# A nanobody against an acidic helix of the RQC P-site tRNA stabilizing factor

A leucine exposed among acidic residues, on a short helix, marked the site addressed here on the RQC P-site tRNA stabilizing factor from the Terrabacteria group. All structures and outcomes below were predicted by computation, and none was measured in an assay.

Target sequence: MRLDRYLKVSRLIKRRSVAKEVADGGSIFVNGRVAKPSTEVKIGDELELKLGRNIIGVKVVLLLDHADVLQAEEMYEILYQESMTERRS

Starting nanobody: QVQLVESGGGLVQAGGSLRLSCAASGYDVSKSSTGWYRQAPGKERELVAGILRQGGKPYYADSVKGRFTISRDNAKNTVYLQMNSLKPEDTAVYYCAAVMRSSSGSPYWGQGTQVTVSS

With each chain numbered sequentially, that leucine was target L70. Binder residues S33, Y37, L52 and V99 surrounded it, while binder R53 and Q54 reached toward target E73, E74 and the strand from Y76 to I78. Each design was made from the best design so far and compared with it.

## CDR1 beside target L70

The first mutation, G35F, replaced a CDR1 glycine that only grazed target L70. It was disfavored by the calculation. The nanobody adopted a different pose, with F35 against target L62, which suggested that the original arrangement had no room for the ring.

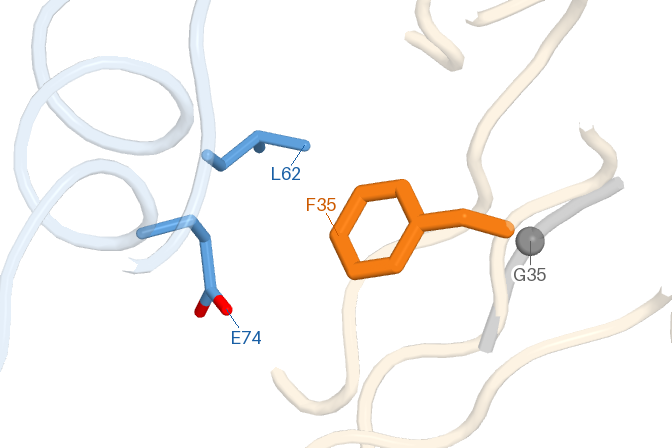
G35F near target L62 and E74, with the old binder laid onto the new pose (old side chain gray, new orange, target residues blue). In every panel, a dashed line is a polar contact in that particular model; the description keeps to bonds found in a majority of the models.

Next door, T34Y changed a residue that also had only marginal contact with target L70. Predicted affinity stayed about the same. The tyrosine touched L70 just as lightly, so its extra surface apparently went unused, and threonine was retained.

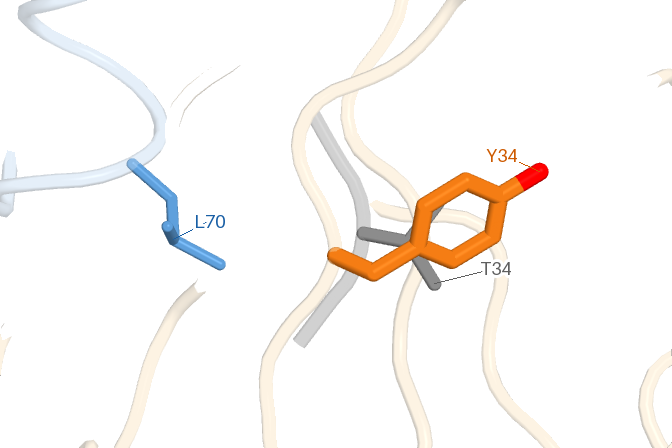
T34Y beside target L70.

## The acidic edge at target E74 and E77

R53Q removed a CDR2 arginine that lay against target E74, formed salt bridges with E74 and E77, and hydrogen-bonded to the Y76 backbone. The design scored level with the start and was not adopted. Glutamine merely brushed target E73 and E74, implying that the salt bridges had contributed little net benefit, as is common for charges exposed to water.

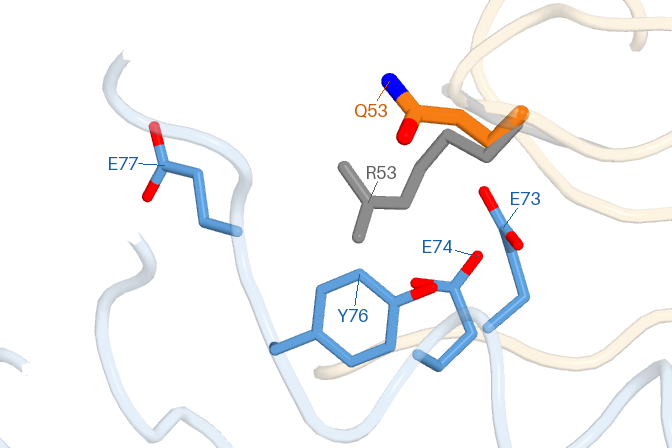
R53Q with target E73, E74, Y76 and E77.

R53K exchanged the same arginine for a shorter cation. Again the calculation showed no preference, and arginine stayed. Lysine kept only the salt bridge to target E74, and binder Q54 lost a hydrogen bond to target E73. Position 53 thus seemed tolerant of different long, polar side chains.

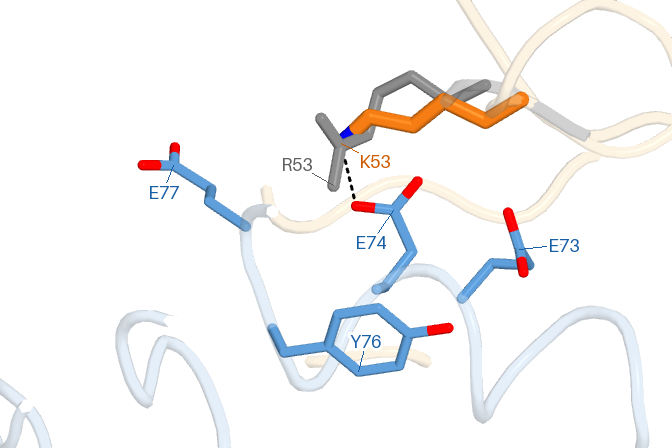
R53K with target E73, E74, Y76 and E77.

In CDR3, R101N replaced an arginine that rested on target V61 and paired with E77. Predicted affinity increased, and the mutation was carried forward. N101 gave up both contacts and hydrogen-bonded through its backbone to target E74. The smaller residue may have let the loop settle more comfortably against the helix.

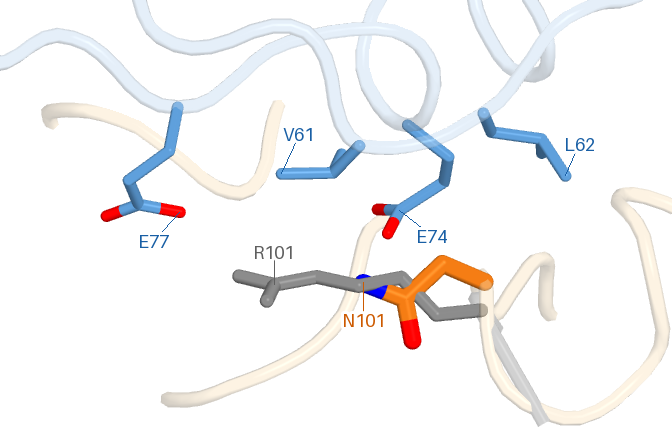
R101N among target V61, L62, E74 and E77.

## The floor and rim of the interface

G35S added a small polar side chain where the binder's glycine lightly touched target L70. This design scored far below the best design so far, and no reliable pose emerged. Together with G35F, it suggested a need for glycine's compactness or backbone freedom, although size alone could not explain why serine fared so poorly.

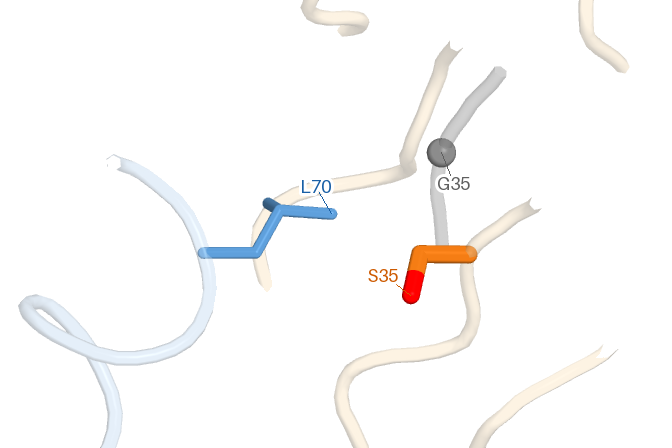
G35S beside target L70.

S104M lengthened a CDR3 residue at the fringe of target L62 and L64. The prediction was essentially unchanged, so serine remained. Methionine did pack against L62, but a peripheral contact may barely repay the cost of ordering so flexible a side chain.

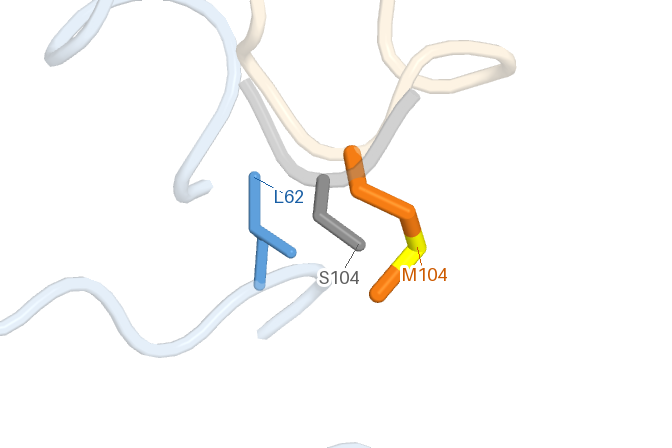
S104M beside target L62.

S32A/K57R/S102D/S103R altered residues across all three CDRs, none of which had a persistent target contact. The combination was favored by the calculation, and all four mutations were kept. Only R57 gained a contact, a salt bridge with target E73, while binder S33 loosened from target L70 and binder R53 lost hydrogen bonds to the target backbone. The new charge pair was a plausible cause, but no design isolated it.

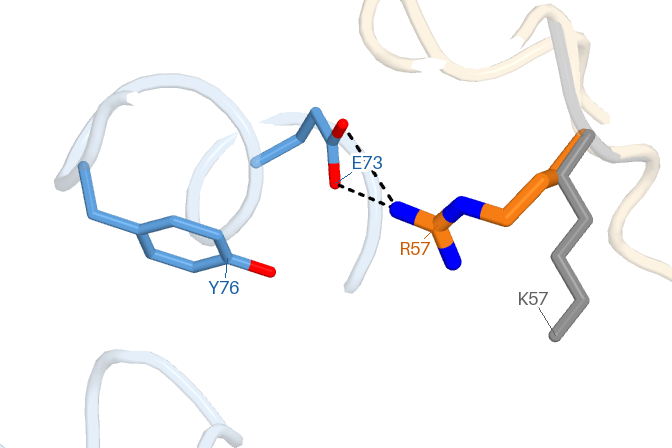
K57R with target E73 and Y76.

## The face of the target helix

S33L/R53Y/Q54R/N101F came next. Binder S33 had skimmed the helix, N101 had skimmed target V61 and E74, and R53 had paired with target E74 and E77. Binder Q54 had hydrogen-bonded to target E73 and to the backbone of E73, Y76 and I78. By the model, the variant was far less likely to bind, and it could not be placed with confidence. Loss of the glutamine's network may have mattered, though its share could not be separated from that of the other changes.

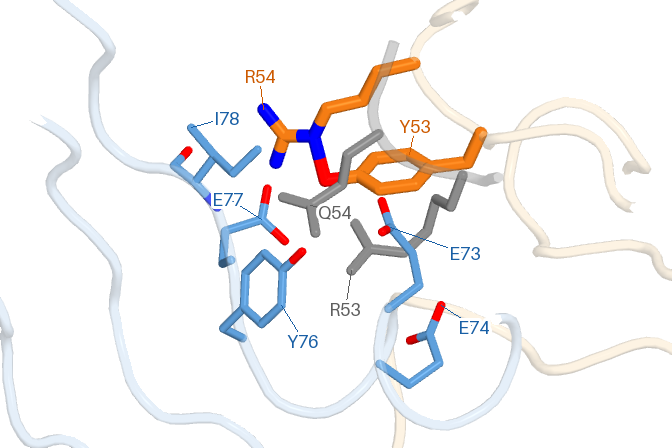
Q54R and R53Y, laid onto the earlier design's pose, with target E73, E74, Y76, E77 and I78.

L52Y changed the CDR2 leucine lying across target V69, L70 and E73. Predicted affinity decreased sharply. Tyrosine held L70 and E73 but not V69, and binder Y37, L47 and R53 lost packing against target L70, V69 and E74, respectively. The longer, rigid ring probably disturbed the fit of its neighbors.

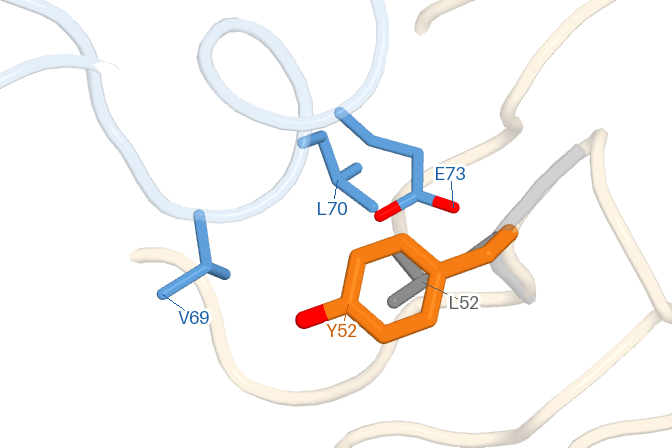
L52Y against target V69, L70 and E73.

S33T/R53K/V99L/M100Y involved binder V99, which packed against target L70, Q71 and E74, along with the salt-bridging R53 and the lightly engaged S33 and M100. The result was expected to be a much weaker binder. L99 kept the valine's partners and T33 hydrogen-bonded to target E74, but K53 paired only with E74 and Y100 made no lasting contact. Binder L47 and L52 both left target V69, and L52 also left L70, so added bulk may have displaced the helix.

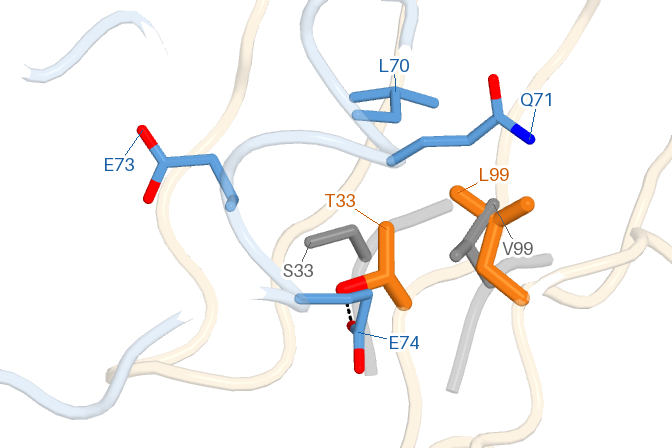
V99L and S33T with target L70, Q71, E73 and E74.

V99N alone put a polar amide in place of the CDR3 valine that covered target L70, Q71 and E74. It scored below the best design so far. Asparagine packed only against E74, and the backbone of binder G105 lost its hydrogen bond to target Q71. A nonpolar group likely made a better neighbor for the target leucine.

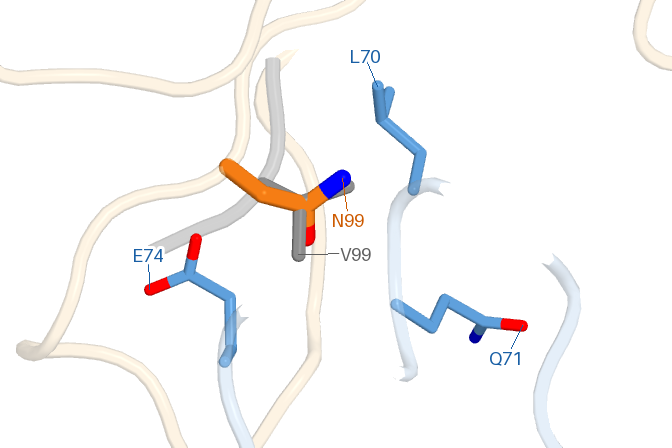
V99N with target L70, Q71 and E74.

## The flanks of the helix

P107K replaced a CDR3 proline that just reached target Q71. The model rated this design more likely to bind, and it became the best design so far. Lysine lay along Q71 and formed a salt bridge with target D68, while binder S33 and R103 gained packing against target L70 and V61, respectively. Its reach and charge seemed to suit this end of the helix, although removing proline may also have relaxed the loop.

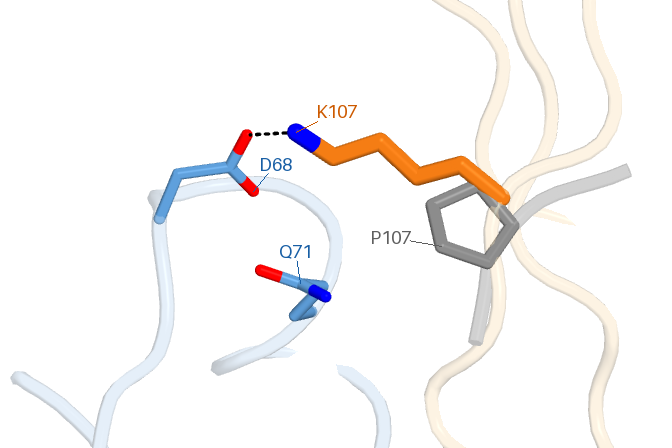
P107K with target D68 and Q71.

K31R swapped one cation for another at a CDR1 position with no stable target contact. The calculation was indifferent, and lysine was kept. Arginine found no partner either, presumably because it lay too far from the target.

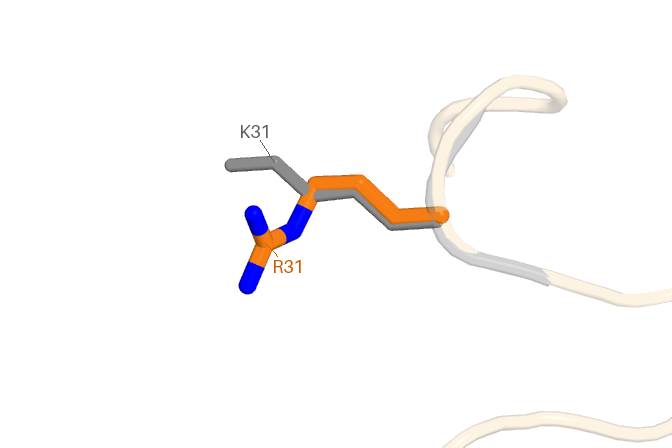
K31R, with no target residue close enough to be drawn.

In S33T/M100F/N101R/K107N, the replaced S33 had packed against target L70, M100 and N101 had grazed target E74, and K107 had engaged target D68 and Q71. The calculation strongly disfavored the set. T33 hydrogen-bonded to target E74, R101 rested on V61 and E74, and F100 had no steady partner. N107 hydrogen-bonded to target Q71 without the D68 salt bridge, and binder L52 lost target V69. Undoing two earlier gains probably contributed, but the effects could not be apportioned.

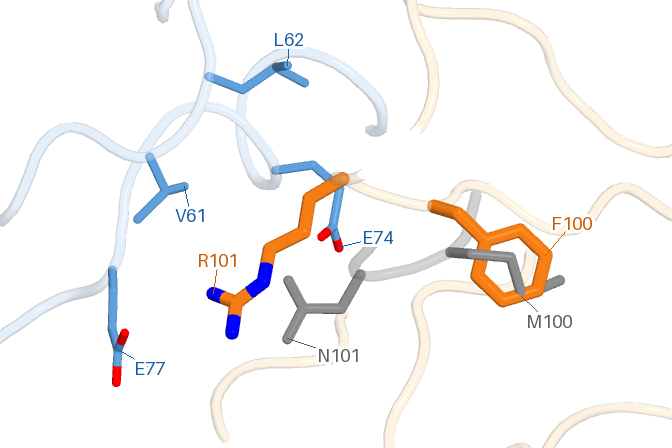
N101R and M100F near target V61, L62, E74 and E77, with the old binder laid onto the new pose.

## Binder positions 33 and 52 around target L70

S33T by itself added a methyl group to the serine packed against target L70. Predicted affinity decreased. Threonine kept L70 and gained both packing and a hydrogen bond with target E74, yet binder L52 and R103 lost target V69 and V61, respectively. The local gain appeared to come at the expense of the wider fit.

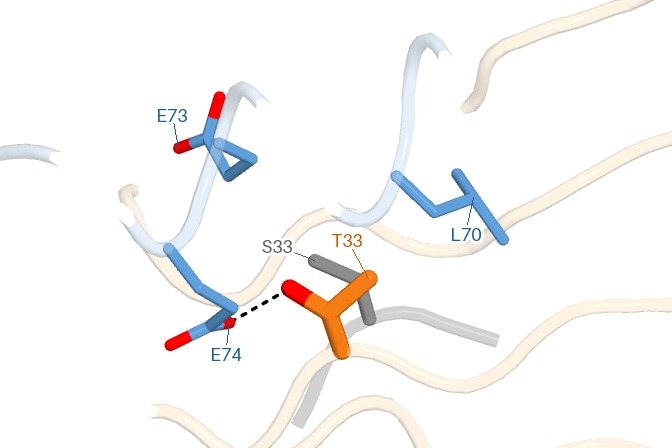
S33T with target L70, E73 and E74.

L52G removed the side chain spanning target V69, L70 and E73. This design was expected to bind more weakly. Glycine made no sustained contact, binder L47 left target L70, and binder Q54 lost hydrogen bonds to target E73, although S33 gained contacts with target E74. Taken with L52Y, this pointed to a space suited to a medium-sized aliphatic residue.

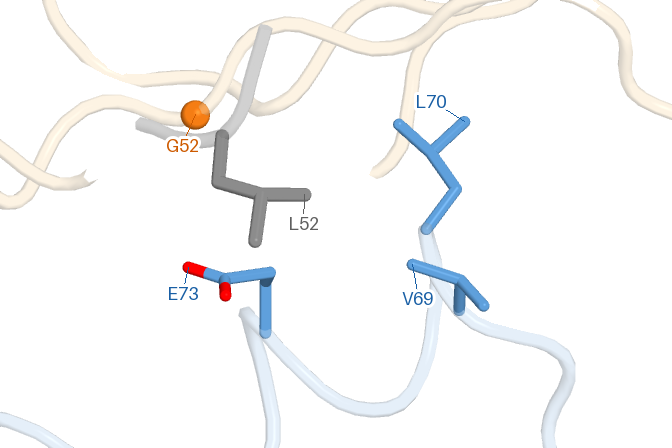
L52G with target V69, L70 and E73.

S33R placed a long cation where the serine met target L70. It scored far below the best design so far. Arginine kept L70 and formed a salt bridge with target E74, but binder R53 lost its E74 packing and E77 salt bridge, and the Q54 backbone lost its bond to target E73. As with threonine, a larger residue here seemed to unsettle CDR2.

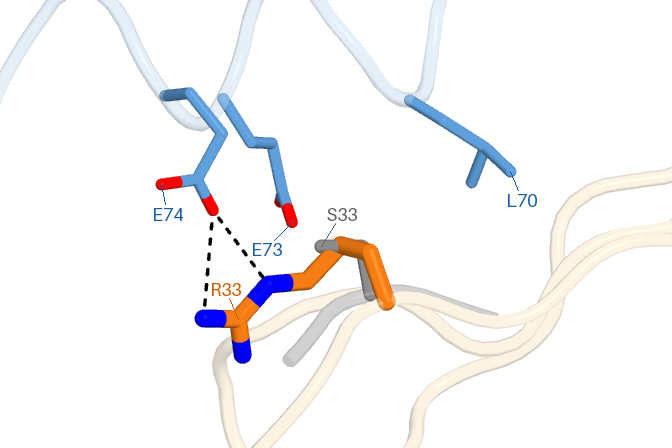
S33R with target L70, E73 and E74.

## The interface as a whole

The best design overall carried S32A/K57R/R101N/S102D/S103R/P107K. It scored far above the start, and its interface was predicted with moderate confidence.

Final sequence: QVQLVESGGGLVQAGGSLRLSCAASGYDVSKASTGWYRQAPGKERELVAGILRQGGRPYYADSVKGRFTISRDNAKNTVYLQMNSLKPEDTAVYYCAAVMNDRSGSKYWGQGTQVTVSS

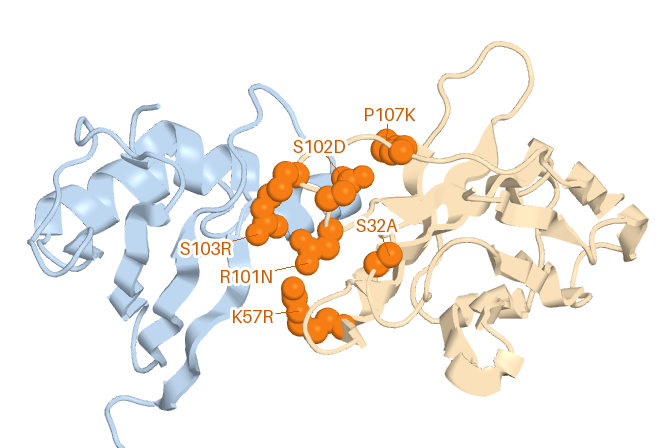
The final complex, with the target pale blue, the binder pale orange and side chains that differ from the start as orange spheres.

The predictions favored a close, largely nonpolar fit around target V69 and L70, with leucine at binder position 52 and valine at 99, supported by Y37, L47 and Y59. They preferred the binder to stay small nearby, with serine at 33 and glycine at 35. Binder Q54 supplied hydrogen bonds to target E73 and the adjoining strand, although it was never mutated alone.

Around this core, the calculation favored lysine at binder position 107 facing target D68, asparagine over arginine at 101, and a group of mutations that placed R57 against target E73. Positive charge was not rewarded everywhere, since position 53 accepted glutamine with little predicted change. The changes to avoid, by the model, were enlarging positions 33 or 35, making 52 much larger or smaller, making 99 polar, and gaining a bond to target E74 at the cost of packing on the helix.